Engineer: The target is 5-carboxymethyl-2-hydroxymuconate isomerase from Nitrospirota, possibly one domain of it: MPHVVIESTGELQAVYQAFAPMLQRTEGEIVKVQECYLAKSGREALLDAVVIEQGTARSFFIQLKRHETTITVRLLPATDPEKTPAVKKAMALVAGLIRKVYPASRYGKTNLQEYLESPVSM

The starting binder is a nanobody: QVQLVESGGGLVQAGDSLRLSCAASGRTFSILLMAWFRQAPGKEREFVAAIGWDGDSTYYADSVRGRFTISKDNAKNTVNLRMNSLKSEDTAIYYCAALGFRSTGPITNPGIYTYWGQGTQVTVSS

A model of the two together, with the target as the first chain:
Amino acid sequence: MPHVVIESTGELQAVYQAFAPMLQRTEGEIVKVQECYLAKSGREALLDAVVIEQGTARSFFIQLKRHETTITVRLLPATDPEKTPAVKKAMALVAGLIRKVYPASRYGKTNLQEYLESPVSM
Amino acid sequence: QVQLVESGGGLVQAGDSLRLSCAASGRTFSILLMAWFRQAPGKEREFVAAIGWDGDSTYYADSVRGRFTISKDNAKNTVNLRMNSLKSEDTAIYYCAALGFRSTGPITNPGIYTYWGQGTQVTVSS
């Protein structure tokens, strides 16, 4: 299952407040993260993502959870999209937002390393 | 909510050209892609063409490729379908549709589109 652990003690409130819709387009592919929903507890957020890839649209939520020293980025199980490259790019955009909000944070355990270090677009 | 209004339909002769327009209003920031579908009497709605909201990605059904051109006027939030070399088989009600979020499936499937216009009739006589 795709995931990114971000080593940070930062709160999700700041990520929510910094959020603006994100769009990445490359040839034949659209990746958009349209909305951020913050739980009342402040310890969980959902990001509404849509991708178009090879003539197929996929809509899903990306889930953030704040733990003691980490923020985790995962796909929400209830929407369970096919784990395509475009879906992984959407997750990487969200991870990048967290890093932008908390520039002292570091990537921890992840199976998306390829997407986190890849150049933007062609 | 997003509202879509089609215009430009009419009666034409085979071989003629016609231009359809679809004006989008409301919460248009939620639109990912705009599409045209058509429905002939007694048939299912079929995909015609689509364009990404930013205007760069276009998609066409095989039956119209090379004859129809979809384009977007970003200033007016309007999507246009230029239909050249019209045939009697192109006779149908043409519907504008918009793909928002929370949709999954092929873009050719009308069931994934959130917003629809009322339709405009195109009739091509021999």
């Amino acid at each position: 299952m795709p995931h990114v652990v971000i080593e940070s003690t930062g709160e999700l409130q700041a990520v929510y407040q910094a959020f603006a819709p994100m769009l990445q387009r490359t040839e034949g592919e659209i990746v958009k993260v349209q909305e951020c929903y913050l739980a009342k507890s402040g310890r969980e957020a959902l990001l509404d993502a849509v991708v178009i890839e090879q003539g197929t649209a996929r809509s899903f939520f990306i889930q953030l959870k704040r733990h003691e020293t980490t923020i985790t980025v995962r796909l929400l199980p209830a929407t369970d999209p096919e784990k395509t490259p475009a879906v992984k790019k959407a997750m990487a955009l969200v991870a990048g937002l967290i890093r932008k909000v908390y520039p002292a944070s570091r990537y921890g355990k992840t199976n998306l390393q390829e997407y986190l270090e890849s150049p933007v677009s062609m | 909510q997003v509202q879509l209004v089609e215009s430009g339909g009419g009666l034409v002769q085979a071989g003629d050209s016609l231009r359809l327009s679809c004006a989008a209003s409301g919460r248009t920031f939620s639109i990912l892609l705009m599409a045209w579908f058509r429905q002939a009497p007694g048939k299912e709605r079929e995909f015609v063409a689509a364009i990404g909201w930013d205007g760069d990605s276009t998609y066409y059904a095989d039956s119209v490729r090379g004859r129809f051109t979809i384009s977007k006027d970003n200033a007016k939030n309007t999507v246009n379908l230029r239909m050249n070399s019209l045939k009697s088989e192109d006779t149908a009600i043409y519907y504008c549709a918009a793909l928002g979020f929370r949709s999954t499936g092929p873009i050719t499937n009308p069931g994934i589109y959130t917003y629809w216009g009322q339709g405009t009739q195109v009739t091509v006589s021999s």

Where is the site?

Analyst: It lies mainly on the target's strands, spanning Leu23 to Tyr37, Asp48 to Phe61, and loop residue Thr79. Numbering is sequential along each chain, not by an antibody scheme. Every structure and binding effect here is computed, and none is measured. The starting design has no reliably predicted placement on the target.

Engineer: Does Asp56Ser+Gly100Asn, in CDR2 and CDR3, push affinity up or down?

Analyst: Down, by prediction. The changes remove a charge and a flexible glycine, but neither sequence docks convincingly, so contacts cannot explain the drop. The start remains the parent sequence, the best so far on which each variant is built.

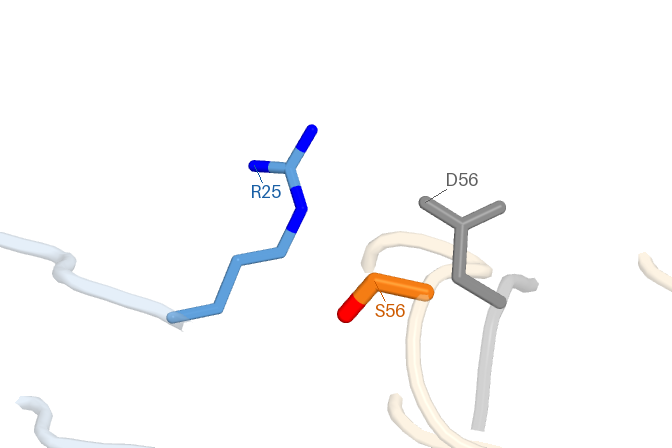
Asp56Ser near target Arg25, with the old side chain gray, the new one orange and target residues blue. The close-ups each come from a single predicted structure, whose polar contacts are dashed; the description keeps to bonds found in a majority of the models.

Engineer: Where does Ser30Thr+Gly100Asp, in CDR1 and CDR3, stand relative to the parent sequence?

Analyst: Behind it in predicted binding, again without a trustworthy placement. Both variants so far replace binder Gly100, which may matter, but each carries a second change. Neither is kept.

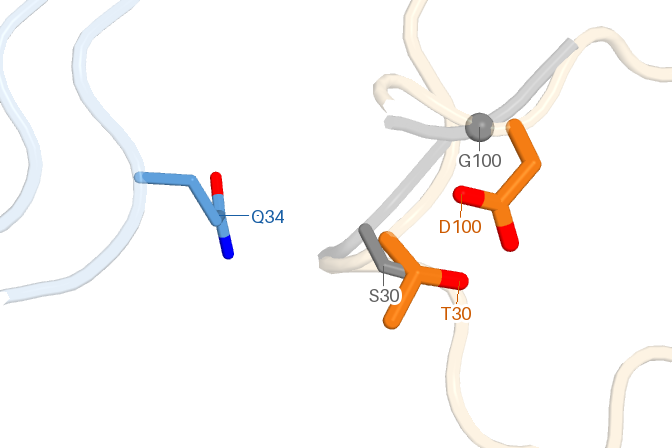
Ser30Thr+Gly100Asp near target Gln34.

Engineer: With Phe101Pro in CDR3, would the complex be more or less stable?

Analyst: About equally stable, as modelled. Trading an aromatic ring for a rigid proline leaves the docking unresolved, so there are no contacts to compare. The binder keeps Phe101.

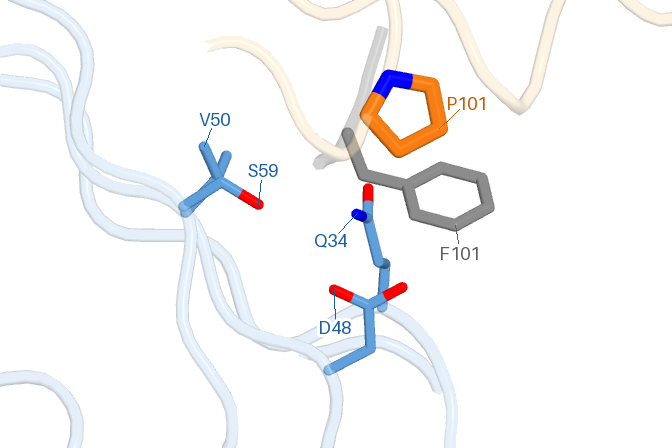
Phe101Pro with target Gln34, Asp48, Val50 and Ser59.

Engineer: Which way does Ser57Asn in CDR2 move affinity?

Analyst: Up, the prediction says, and a credible binding arrangement appears. Binder Asn57 hydrogen-bonds to the backbone of target Thr26 and rests against target Ile30. Its amide reaches farther than serine's hydroxyl, which plausibly helps anchor the loop. This becomes the parent sequence.

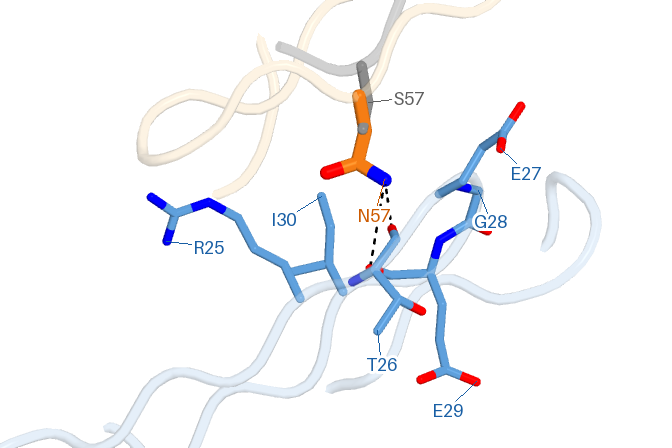
Ser57Asn beside target residues Arg25 through Ile30.

Engineer: How does Arg102Trp+Thr104Asn in CDR3 compare with that parent?

Analyst: It is predicted to come out ahead. Binder Arg102 has a salt bridge with target Asp48, a hydrogen bond to Tyr37 and a backbone bond to Ser59. Trp102 gives these up to lie against target Ser59, Phe60, Phe61 and Thr79, while binder Ser103 gains a backbone bond to Ser59. Binder Asn104 bonds to the Ser59 backbone just as threonine does. Burying the broad indole ring may outweigh the lost charge pair, though neither change is tested alone. Both carry forward.

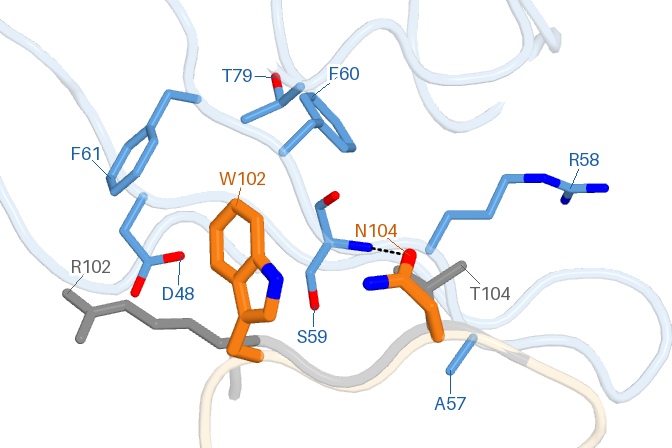
Arg102Trp+Thr104Asn with target Asp48, Ala57 through Phe61, and Thr79.

Engineer: Would Asn104Ser+Gly105His in CDR3 make the complex more or less stable?

Analyst: Far less stable in the model, which can no longer place the binder reliably. In the parent, binder Asn104 bonds to the backbone of target Ser59, and Gly105 pairs backbone to backbone with target Ala57. Serine may fall short, or histidine may crowd that pairing. The variant is dropped.

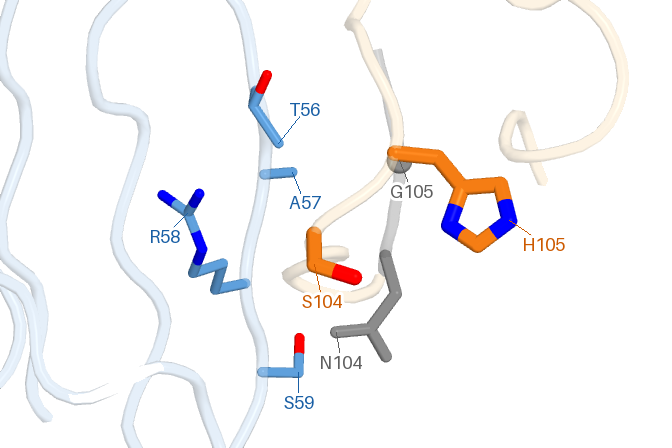
Asn104Ser+Gly105His laid onto the earlier design's pose, with target Thr56 through Ser59.

Engineer: Does Gly105Thr+Ile107Gly, in the same loop, raise or lower affinity?

Analyst: It lowers predicted affinity sharply, and the docking becomes uncertain. Besides the Gly105 pairing, the parent has binder Ile107 pressed against target Ile52 and Gly55, with a backbone bond to the latter. Glycine at 107 removes that hydrophobic side chain. Both variants replacing Gly105 fare badly, suggesting a need for glycine's small size or flexibility, although neither isolates it. The parent stays.

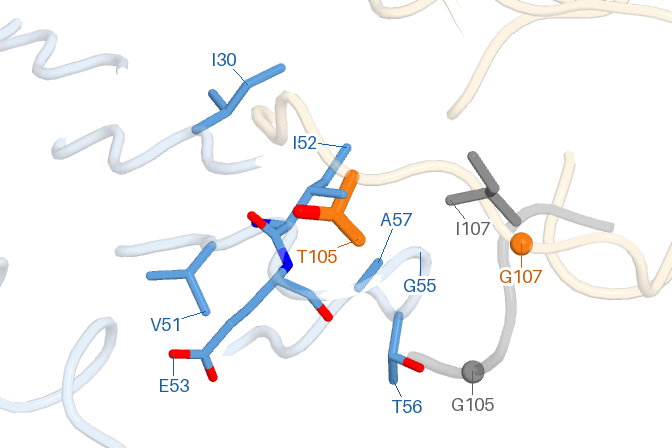
Gly105Thr+Ile107Gly laid onto the earlier design's pose, with target Ile30, Val51 through Glu53, and Gly55 through Ala57.

Engineer: Where does Asp54Glu in CDR2 stand against the parent sequence?

Analyst: Ahead, in computed binding. Binder Asp54 forms a salt bridge with target Lys32, whereas Glu54 lies along target Leu23 and Arg25. The charge is the same, so the extra methylene probably helps by reaching a surface it can pack against. Glu54 is kept.

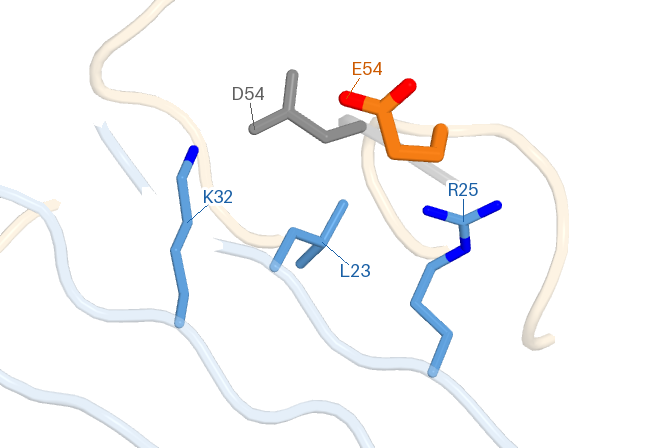
Asp54Glu with target Leu23, Arg25 and Lys32.

Engineer: Is the complex more or less stable with Phe101His+Ser103Ala in CDR3?

Analyst: More stable, by prediction. Binder Phe101 simply leans on target Gln34. His101 bonds to Gln34 through its backbone, and both contacts and hydrogen-bonds to target Asp48, a natural partner for a polar ring. Binder Ala103 retains serine's bonds to target Ser59, which use the binder's backbone and need no hydroxyl. The new contacts point to histidine, but the changes are not separated. Both join the parent sequence.

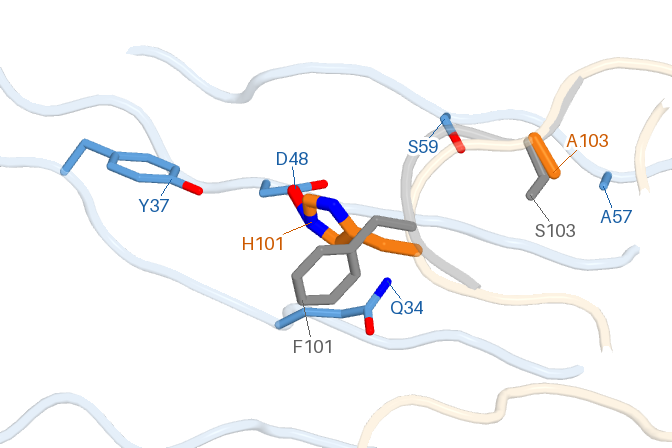
Phe101His+Ser103Ala with target Gln34, Tyr37, Asp48, Ala57 and Ser59.

Engineer: Does Gly52Leu in CDR2 send affinity up or down?

Analyst: Down, as modelled. Binder Gly52 only grazes target Ile30, and leucine makes fuller contact. However, binder Leu32 loses its packing against target Ile30 and Lys32, and binder Glu54 swaps packing on target Arg25 for a backbone bond. The added bulk seems to displace useful neighbours, so Gly52 stays.

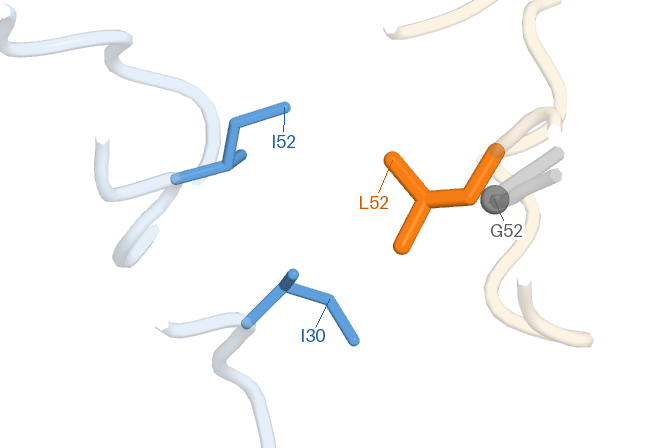
Gly52Leu with target Ile30 and Ile52.

Engineer: How does Gly52Leu+Gly55Thr, both in CDR2, compare with the parent?

Analyst: It falls behind in predicted binding. Binder Leu52 meets target Ile30 and Ile52, Thr55 reaches target Arg25 where glycine has no lasting contact, and binder Tyr59 settles against target Gly55. Yet binder Leu32 again loses target Ile30 and Lys32, and binder Leu33 loses target Ile52. The new contacts apparently cannot replace that CDR1 packing, and the variant is set aside.

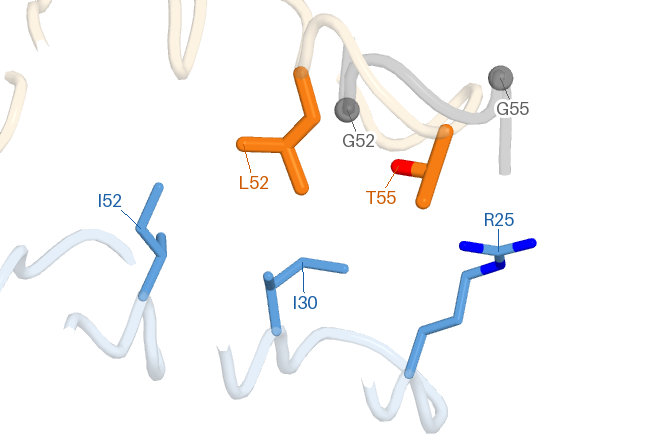
Gly52Leu+Gly55Thr with target Arg25, Ile30 and Ile52.

Engineer: Would Gly55Thr alone leave the complex more or less stable?

Analyst: About equally stable, in the model. Binder Thr55 gains contact with target Leu23, Arg25 and Ile30, and binder Glu54 forms a salt bridge with target Lys32. In exchange, binder Glu54 and Asp56 lose their hold on target Arg25, including Asp56's salt bridge. Gains and losses seem to cancel, which also implicates Leu52 in the double variant's drop. The binder keeps Gly55.

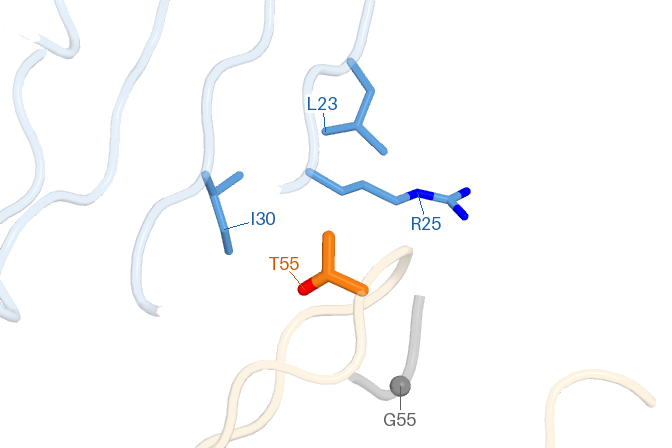
Gly55Thr with target Leu23, Arg25 and Ile30, the old binder laid onto the new pose.

Engineer: What does Asn57Lys in CDR2 do to affinity?

Analyst: Predicted affinity goes down. Binder Asn57's bond to the target Thr26 backbone and its contact with Ile30 disappear, and lysine merely brushes target Gly28. Binder Leu32 also comes off target Ile30. The long, charged chain seems a poor substitute for a compact amide, so Asn57 stays.

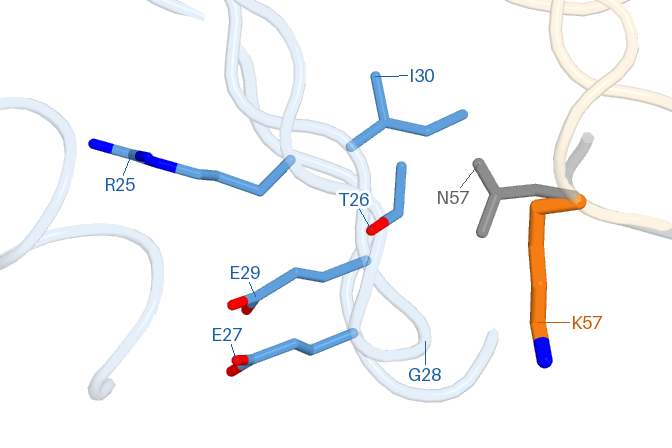
Asn57Lys beside target residues Arg25 through Ile30.

Engineer: Where does Asn57Lys+His101Pro, in CDR2 and CDR3, stand relative to the parent?

Analyst: Behind it, by prediction. Binder Lys57 rests on target Gly28 in place of Thr26 and Ile30. Binder Pro101 keeps the backbone bond to target Gln34 but loses histidine's contacts with Asp48. Since Lys57 alone is already unfavorable, proline's share is unclear. Neither is kept.

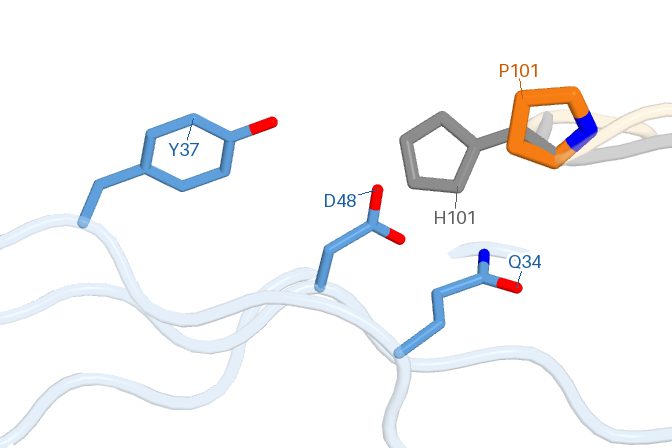
His101Pro with target Gln34, Tyr37 and Asp48.

Engineer: With Asn57Arg, would the complex be more or less stable?

Analyst: Less stable, as computed. Binder Arg57 lies against target Gly28, giving up Thr26 and Ile30, and binder Leu32 again loses target Ile30. Arginine has hydrogen-bond donors to spare, so asparagine's advantage probably lies in its length and geometry. The parent is unchanged.

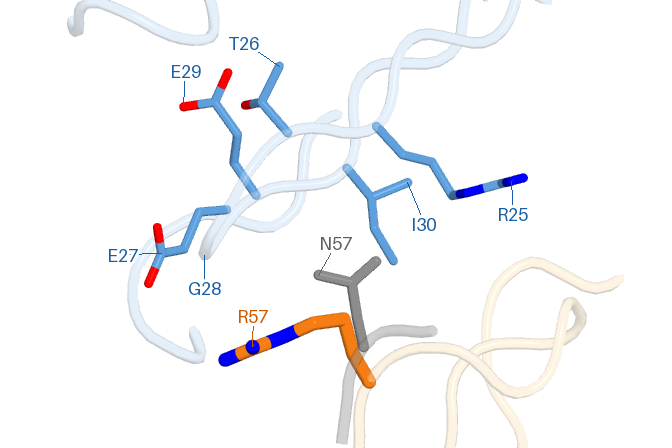
Asn57Arg beside target residues Arg25 through Ile30.

Engineer: Does Tyr59Thr in CDR2 push affinity up or down?

Analyst: Neither direction, the prediction suggests. Binder Tyr59 only skims target Gly28, Ile30, Ile52 and Gly55, and threonine makes no lasting contact, so the ring seems to contribute little. Binder His101 also loses its hydrogen bond to target Asp48, which cautions against treating that bond as essential. Tyr59 stays.

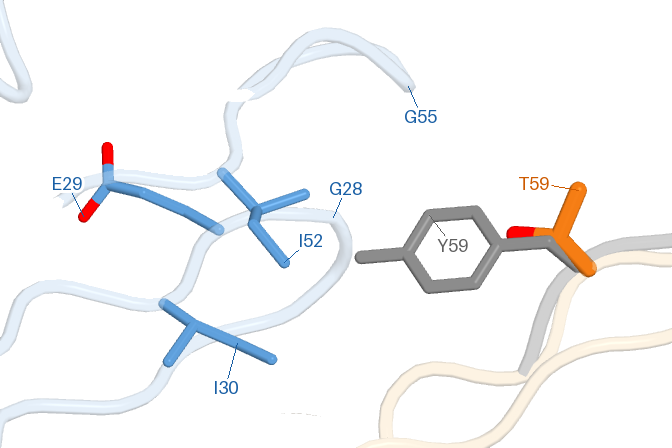
Tyr59Thr with target Gly28 through Ile30, Ile52 and Gly55.

Engineer: Which design is best overall?

Analyst: The one carrying Asp54Glu+Ser57Asn+Phe101His+Arg102Trp+Ser103Ala+Thr104Asn. It is predicted to bind far better than the start, with moderate confidence in the modelled interface.

Its sequence is: QVQLVESGGGLVQAGDSLRLSCAASGRTFSILLMAWFRQAPGKEREFVAAIGWEGDNTYYADSVRGRFTISKDNAKNTVNLRMNSLKSEDTAIYYCAALGHWANGPITNPGIYTYWGQGTQVTVSS

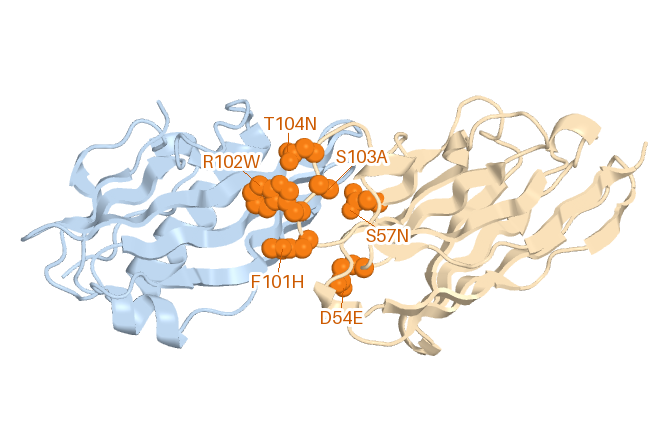
The whole final complex, with the target pale blue, the binder pale orange and side chains that differ from the start as orange spheres.

Engineer: What does this target want from a binder?

Analyst: The predictions favor a CDR3 that runs along the target's Gly55 to Ser59 stretch, making backbone bonds from binder positions 103, 105 and 107. They favor a small residue at 103, asparagine at 104, glycine at 105 and a hydrophobic side chain at 107. A large aromatic at binder 102 covers target Phe60, Phe61 and Thr79, and a polar ring at 101 faces target Asp48. These CDR3 preferences all come from paired changes, so each is tentative.

The evidence is cleaner in CDR2, where binder 57 favors a compact amide for the target Thr26 backbone, and binder 54 favors the longer glutamate against target Leu23 and Arg25. Binder Asp56 pairs with that arginine, while binder Leu32, Leu33 and Leu99 cover the hydrophobic patch of target Ile30, Val50 and Ile52. Binder positions 55 and 59 each tolerate threonine without gain.

The predictions argue against leucine's bulk at binder 52, long basic side chains at 57, disturbing the CDR3 backbone pairing, and new contacts that come at the cost of binder Leu32's packing.